# Swapping side chains on a minibinder for TrmB

The target is the sugar-specific transcriptional regulator TrmB, from unclassified Halobacteriales.

Target sequence: MSLGNADLRSDRTRSPAAFLLDEPDACHAYAWLFRHGPATVATYVEAVGQNERQARFAVDRLHAHGLVHETGEGYETEPIHDVVEGVHVTPGVAAVMAVQLENYAVRKLVRRHGALALAQAVKCWPQIQAGTLRSRDVGAVLGIGQHDGVTATNALRAVEEYLAIDPAIEDLPRPEKPAARERGH

Starting binder sequence: MKKKKSIEELEKELEELYKEYMEIYDEMEESGGKDPELQKKYDKVFDKMYDVFKELVKKQKKAKQ

In silico complex, binder last:
């Protein structure tokens, strides 16, 4: 609890990154707008064939969390600056989280292991593409078992076009394999 | 409703409603998407969720001022 003259804003309100990890509909809109924006809600609805009211809700949720802003050409995404337990929630992570909307096995993975388990799978993608991490071993890296590791790998492949343009995946320095840096302790 | 909810209470309610919404989504997929009673339940939870969200946005705007 803060004791200073700090903001009276609630510390219990989810950060934008935590919000995205919990809401696949918002993730879908965020990832789509990142790749295809700026765009109106009407353009998003037409492109993906989604219910207009649900699409508008998702975009309004993003706007309320500061994840998009309006321009004269429609909505444009804002960068995500916060992390959840060491996971940077990028547009590529949002794309993977959105796979829950169309893939029952991915939804079940999230119910079993939590959203962060699926989000962390994105970190495996460069190694999977490079052939230095086999898809059958992803589950061991994530601690979720081989079957769910294959499910996570399939989710990554379903959105590879979003992962390919995610600047946080391609442009960030690759960490060396020493584990100590990841804890930030 | 007579009592006004805090931002925290509205956000918690919205989180619980979204969870219920996704559970009904699963039920609809498992049933093949053709059960009109599940569709009604889905729409009702969505309507409730949207109403809670509107109230949350109102309170968040006031808190920023």
């Amino acid at each position: 609890m803060s004791l200073g003259n700090a903001d009276l804003r609630s510390d219990r309100t989810r950060s934008p990154a935590a919000f995205l990890l919990d809401e696949p509909d918002a993730c879908h809109a965020y990832a789509w707008l990142f790749r295809h924006g700026p765009a109106t809600v009407a353009t998003y609805v037409e492109a993906v064939g989604q219910n207009e009211r649900q699409a508008r809700f998702a975009v309004d949720r993003l706007h309320a969390h500061g994840l998009v802003h309006e321009t004269g050409e429609g909505y444009e995404t804002e960068p995500i600056h916060d992390v959840v337990e060491g996971v940077h929630v990028t547009p590529g992570v949002a794309a993977v989280m959105a796979v829950q909307l169309e893939n029952y096995a991915v939804r079940k993975l999230v119910r079993r292991h939590g959203a962060l388990a699926l989000a962390q799978a994105v970190k495996c993608w460069p190694q999977i593409q490079a052939g230095t991490l086999r898809s059958r071993d992803v589950g061991a890296v994530l601690g979720i078992g081989q079957h769910d590791g294959v499910t996570a790998t399939n989710a990554l492949r379903a959105v590879e076009e979003y992962l390919a343009i995610d600047p946080a995946i391609e442009d960030l320095p690759r960490p060396e394999k020493p584990a100590a840096r990841e804890r930030g302790h | 409703m007579k009592k006004k909810k805090s931002i925290e209470e509205l956000e918690k309610e919205l989180e619980e409603l979204y969870k219920e919404y996704m559970e009904i989504y699963d039920e609809m997929e498992e049933s093949g998407g053709k059960d009109p009673e599940l569709q009604k339940k889905y729409d009702k939870v969505f309507d409730k969720m949207y109403d809670v969200f509107k109230e949350l946005v109102k309170k968040q705007k006031k808190a920023k001022q």

Every structure and outcome here is computed, and none comes from a binding measurement.

## Y42D and F46Y

The design with Y42D and F46Y is a far poorer predicted binder than the start. Originally, binder Tyr42 hydrogen-bonds to target Gln54, and binder Phe46 lies against target Arg53, Gln54 and Phe57. A short aspartate may miss Gln54, and an added hydroxyl may crowd the packing, but the new complex is too uncertain to inspect.

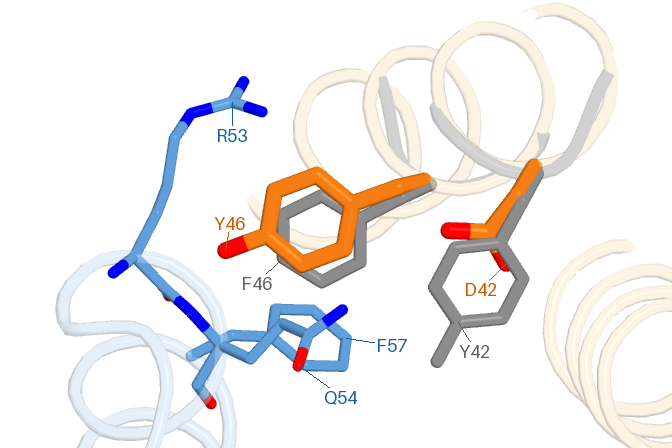
F46Y and Y42D overlaid on the earlier pose near target Arg53, Gln54 and Phe57, with old side chains gray, new ones orange and target residues blue. In every panel, a dashed line is a polar contact in that particular model; the text goes by what most predictions agree on, which may be fewer bonds.

## M49K and Y50V

With M49K and Y50V, computed binding goes down sharply. Both new side chains still touch target Phe57, but valine gives up binder Tyr50's packing on target Arg53 and its hydrogen bond to target Asp60. Losing the ring, or placing a charge beside Phe57, could be responsible.

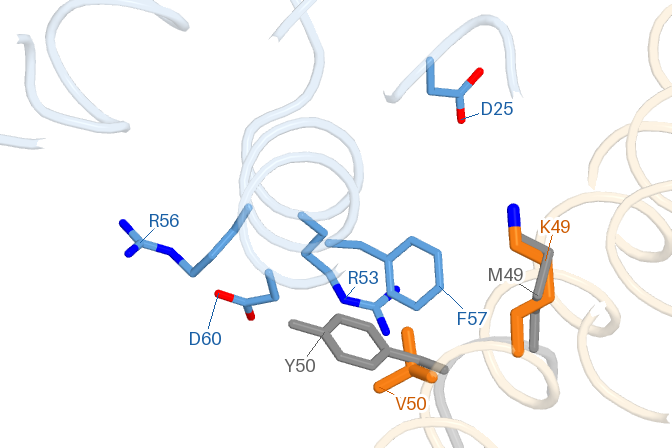
Y50V and M49K with target Asp25, Arg53, Arg56, Phe57 and Asp60.

## E30D and M49A

Pairing E30D with M49A is predicted to be deleterious. Binder Glu30 hydrogen-bonds to target Tyr104, whereas aspartate, a carbon shorter, only grazes it. Binder Ala49 keeps contact with target Phe57, so the lost reach is a plausible, though unisolated, cause.

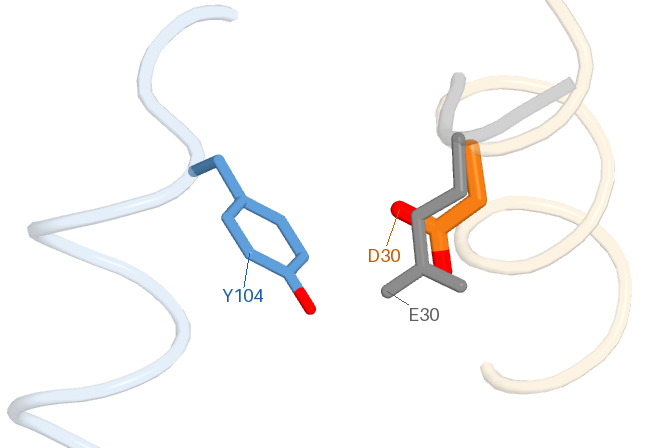
E30D beside target Tyr104.

## E8L, Y18K and Y50W

Together, E8L, Y18K and Y50W rank far lower. No reliable pose emerges, leaving only the old contacts as clues. Binder Glu8 touches target Arg12, while binder Tyr18 rests on target Glu23 and Pro24 and hydrogen-bonds to Asp25. Lysine cannot copy that ring, and tryptophan may be too bulky for binder Tyr50's place.

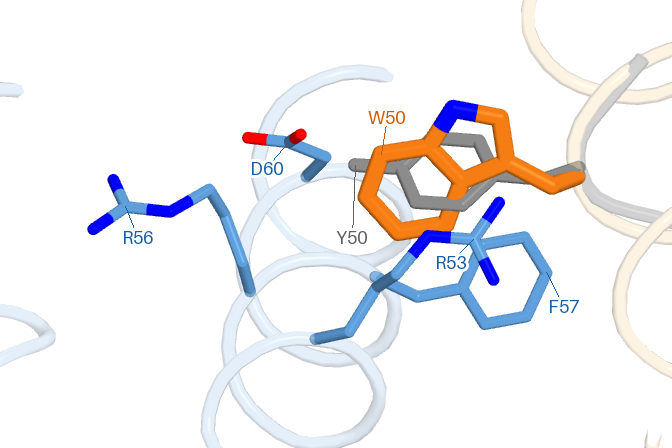
Y50W overlaid on the earlier pose, with target Arg53, Arg56, Phe57 and Asp60.

## E23N and E29D

E23N with E29D is predicted to be neutral. Binder Asn23 adds a hydrogen bond to target Arg111, and binder Asp29 preserves the salt bridge to target Arg107 while touching Tyr104. However, binder Tyr25 loses its hydrogen bond to the backbone of target Leu101, perhaps cancelling the gains.

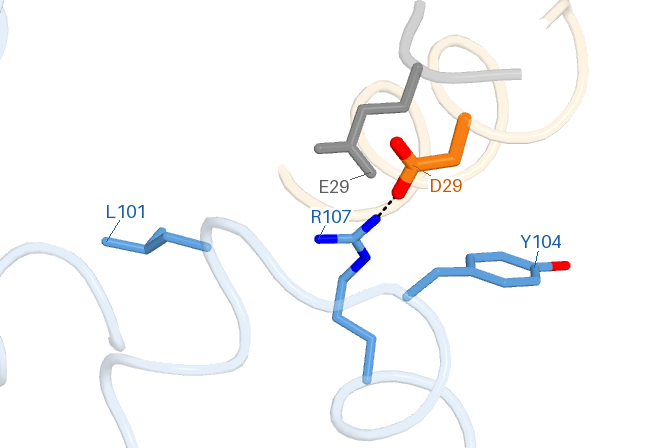
E29D with target Leu101, Tyr104 and Arg107.

## E23K, Y25E and Y50L

Combining E23K, Y25E and Y50L is predicted to destabilize the complex severely. The placement becomes uncertain. Binder position 23 had no steady contact to lose, but the other swaps remove aromatic rings: Tyr25 from target Leu101 and Arg107, and Tyr50 from target Arg53 and Phe57.

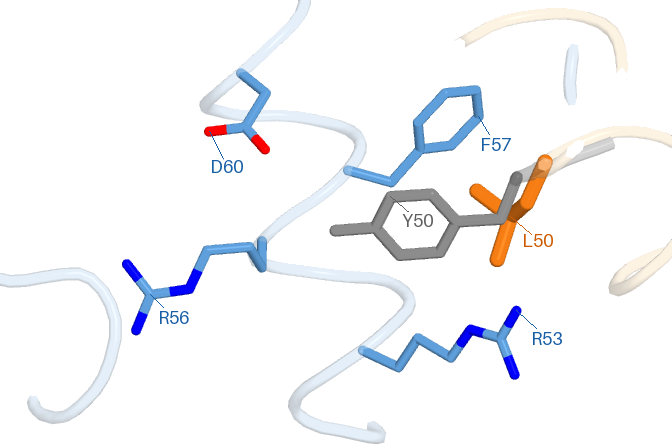
Y50L with target Arg53, Arg56, Phe57 and Asp60.

## E23Q, F46L and Y50F

Computed binding goes down with E23Q, F46L and Y50F. Binder Gln23 only brushes target Arg111. Binder Leu46 keeps target Gln54 but misses Arg53 and Phe57, which the broader ring covered. Binder Phe50 retains its packing but has no hydroxyl to offer target Asp60.

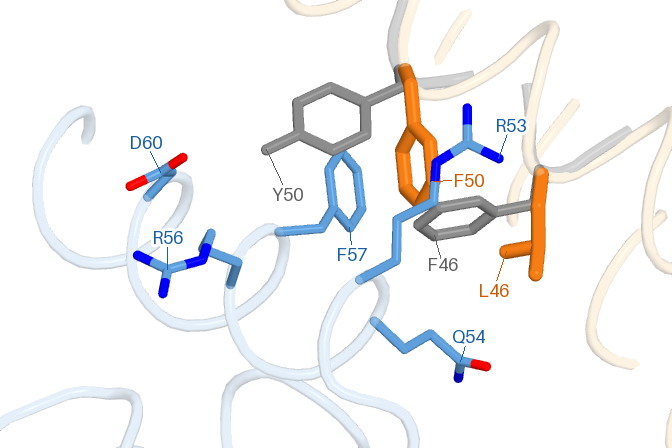
Y50F and F46L with target Arg53, Gln54, Arg56, Phe57 and Asp60.

## E29H and D47N

E29H and D47N make a better predicted binder, which replaces the start as the working design. Binder His29 trades a salt bridge with target Arg107 for packing on Tyr104. On the binder's second helix, Asn47 holds target Arg53 by a hydrogen bond instead of a salt bridge.

Elsewhere, binder Met22 meets target Arg107 and binder Tyr25 bonds to the backbone of target Gln100, while binder Tyr50 lets go of target Asp60. Improved fit may outweigh the lost charge pairs, though neither swap can be credited alone.

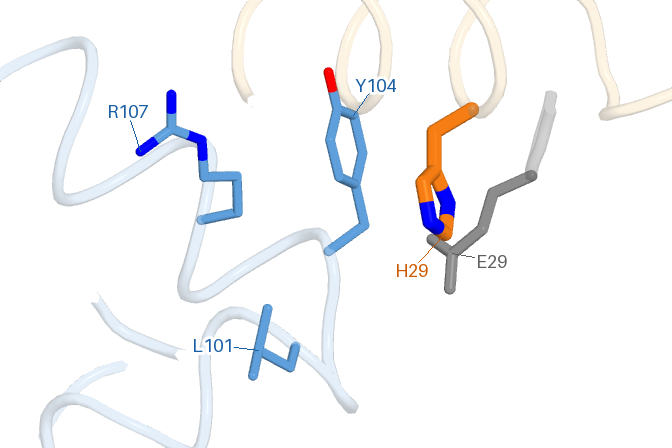
E29H with target Leu101, Tyr104 and Arg107.

## E15F, D26F and N47I

The design carrying E15F, D26F and N47I ranks lower than the new working design. The phenylalanines find some packing, but erase salt bridges from binder Glu15 to target Arg14 and from binder Asp26 to target Arg107 and Arg111. Binder Ile47 cannot hydrogen-bond to target Arg53, and the pose shifts. These arginines seem to prefer polar partners.

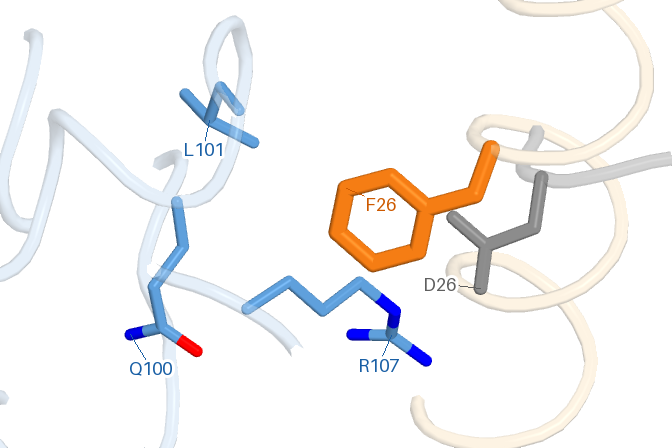
D26F with target Gln100, Leu101 and Arg107, the old binder overlaid on the new pose.

## V45L and M49A

V45L plus M49A is predicted to destabilize the complex. Binder position 45 makes no steady target contact either way, and Ala49 still meets target Phe57. The effect may be indirect: binder Tyr18 loses its bond to the backbone of target Asp25, and binder Tyr21 its bond to target Gln54.

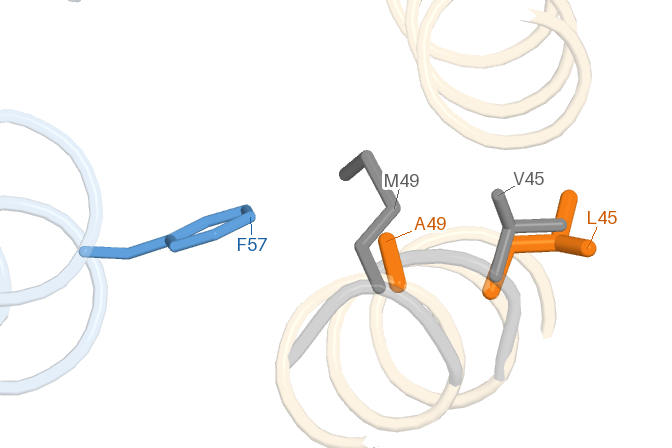
M49A and V45L near target Phe57.

## Y18N and F53Y

Y18N and F53Y yield a much poorer predicted binder. Binder Asn18 bonds to the backbone of target Asp22 but abandons Pro24 and Asp25. Binder Tyr53 keeps target Phe57 and Asp60, yet loses the phenylalanine's contacts with Arg61 and Ala64. Thinner packing on both helices may explain the drop.

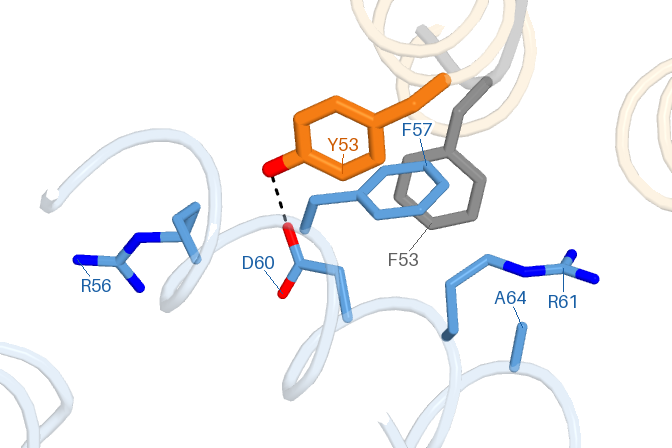
F53Y with target Arg56, Phe57, Asp60, Arg61 and Ala64.

## L14I, F53T and V57L

The combination of L14I, F53T and V57L is predicted to be beneficial, and it becomes the working design. Binder Ile14 rests on target Arg61 as leucine did. The smaller Thr53 keeps target Phe57, Asp60 and Arg61 but releases Ala64. Binder Leu57 now covers that alanine, along with target Asp60 and His63, where valine made no steady contact.

Positions 53 and 57 sit a helical turn apart, so shrinking one and lengthening the other may let the binder settle more snugly. Binder Glu11 also forms salt bridges with target Arg14 and Arg61.

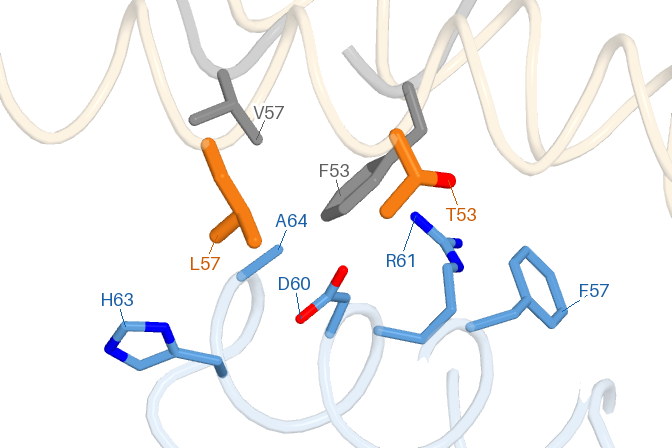
F53T and V57L with target Phe57, Asp60, Arg61, His63 and Ala64.

## E8A, M49A and Y50F

E8A, M49A and Y50F leave computed binding about level. Binder position 8 hardly meets the target, and Ala49 still touches target Phe57. Binder Phe50 lies against target Arg53, Arg56 and Phe57 just as tyrosine does, suggesting that the ring matters more than its hydroxyl here.

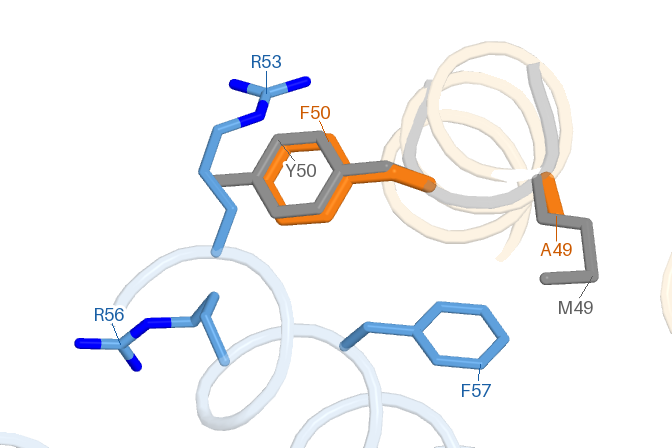
Y50F and M49A with target Arg53, Arg56 and Phe57.

## E23D, Y42K and Y50F

With E23D, Y42K and Y50F, the design ranks about the same. Binder Phe50 again preserves the packing. Neither binder position 23 nor 42 steadily contacts the target, since Tyr42's original bond to target Gln54 is already absent from the working design.

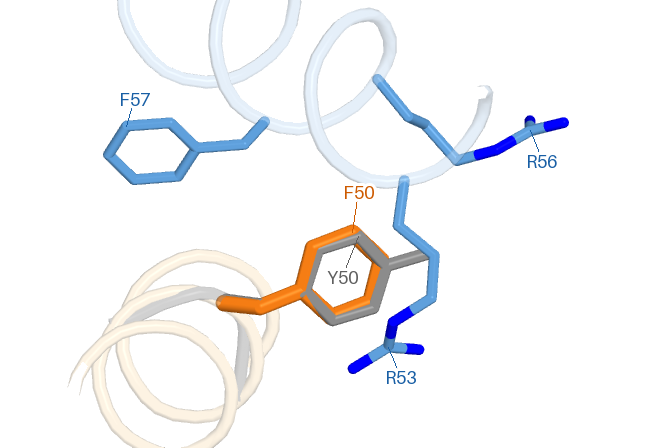
Y50F with target Arg53, Arg56 and Phe57.

## E16D and K48Q

The predicted effect of E16D and K48Q is neutral. Both binder positions lack steady target contacts before and after, which probably explains their tolerance.

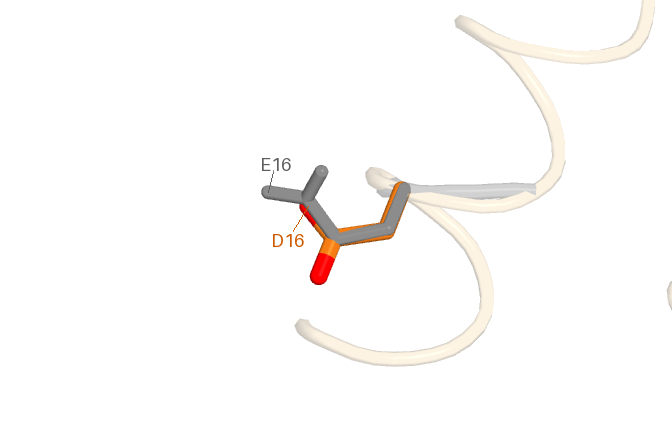
E16D, with no target residue close enough to draw.

## I14D, Y18S and E30I

Introducing I14D, Y18S and E30I gives a poorer predicted binder. Binder Asp14 forms salt bridges with target Arg14 and Arg61, but binder Glu11 loses its own to those arginines. Binder Ser18 finds new hydrogen bonds while surrendering the ring's packing on target Pro24, Asp25 and Phe57. Binder Ile30 forfeits the hydrogen bond to target Tyr104 and the salt bridge to Arg111. The new polar contacts apparently cannot repay these losses.

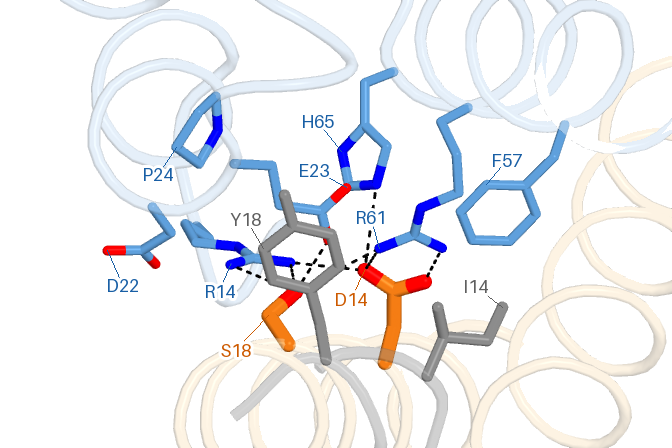
Y18S and I14D with target residues including Arg14, Glu23, Pro24, Phe57 and Arg61.

## I14E and T53K

Computed binding falls steeply with I14E and T53K. Both swaps put long, charged side chains where compact binder residues pack on target Arg61. Burying those charges could be costly, but there is no dependable pose to check.

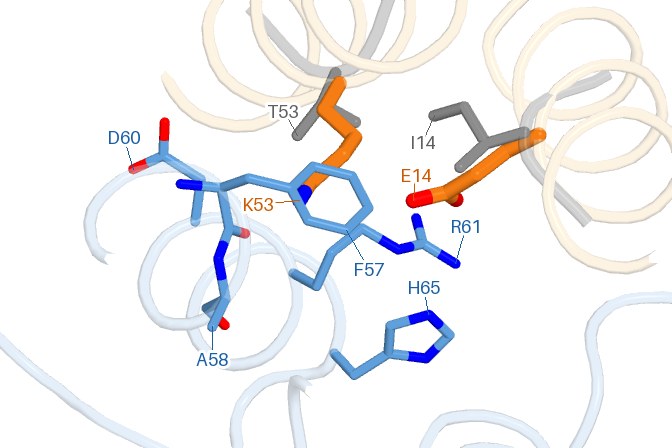
T53K and I14E overlaid on the earlier pose, with target Phe57, Ala58, Asp60, Arg61 and His65.

## Y18W, D26H and K54N

Y18W, D26H and K54N are predicted to be strongly deleterious. The new contacts cannot be trusted, but tryptophan lacks binder Tyr18's hydroxyl and may crowd its site. The other swaps remove charges that pair binder Asp26 with target Arg107 and Arg111, and binder Lys54 with target Asp60.

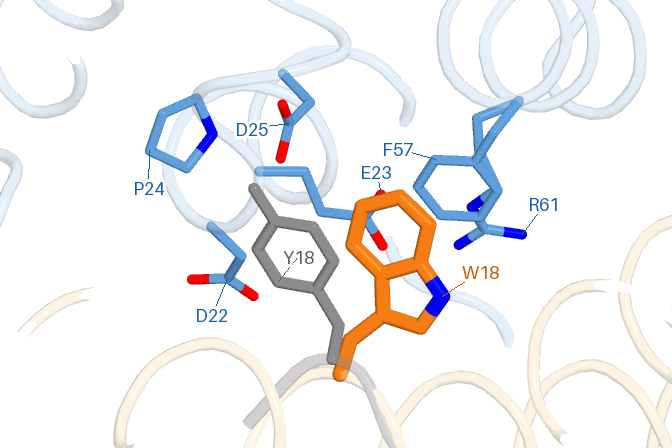
Y18W overlaid on the earlier pose, with target Asp22, Glu23, Pro24, Asp25, Phe57 and Arg61.

## The resulting binder

The best design carries L14I, E29H, D47N, F53T and V57L. It ranks far higher than the start, and its interface is predicted with confidence.

Final binder sequence: MKKKKSIEELEKEIEELYKEYMEIYDEMHESGGKDPELQKKYDKVFNKMYDVTKELLKKQKKAKQ

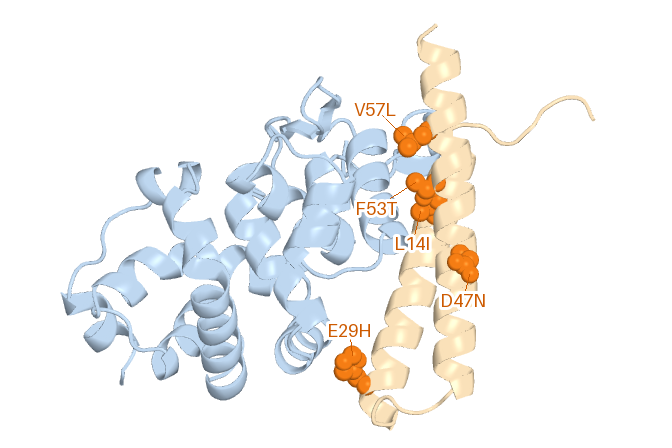
The final complex, with the target pale blue, the binder pale orange and side chains that differ from the start as orange spheres.

## What TrmB wants from a binder

Because the swaps come in groups, these preferences are inferences. The predictions favor aromatic rings around target Phe57: phenylalanine at binder position 46, tyrosine or phenylalanine at 50, and tyrosine at 18, which also hydrogen-bonds to target Asp25. Every design replacing Tyr18 ranks lower. Beside target Asp60, Arg61 and Ala64, they favor uncharged packing from binder Ile14, Thr53 and Leu57.

Around target Tyr104, the favored arrangement has binder Tyr25 and His29 packing on the ring, with acidic Asp26 and Glu30 serving the neighboring arginines. Binder Glu11 and Glu15 likewise pair with target Arg14, Asn47 offers target Arg53 a polar partner, and Lys54 meets target Asp60.

Binder positions 8, 16, 23 and 48 look permissive, as do 42 and, more doubtfully, 49 in the final design. The predictions argue against stripping out the central rings, putting charges at binder positions 14 and 53, or replacing arginine-facing acids with hydrophobic side chains.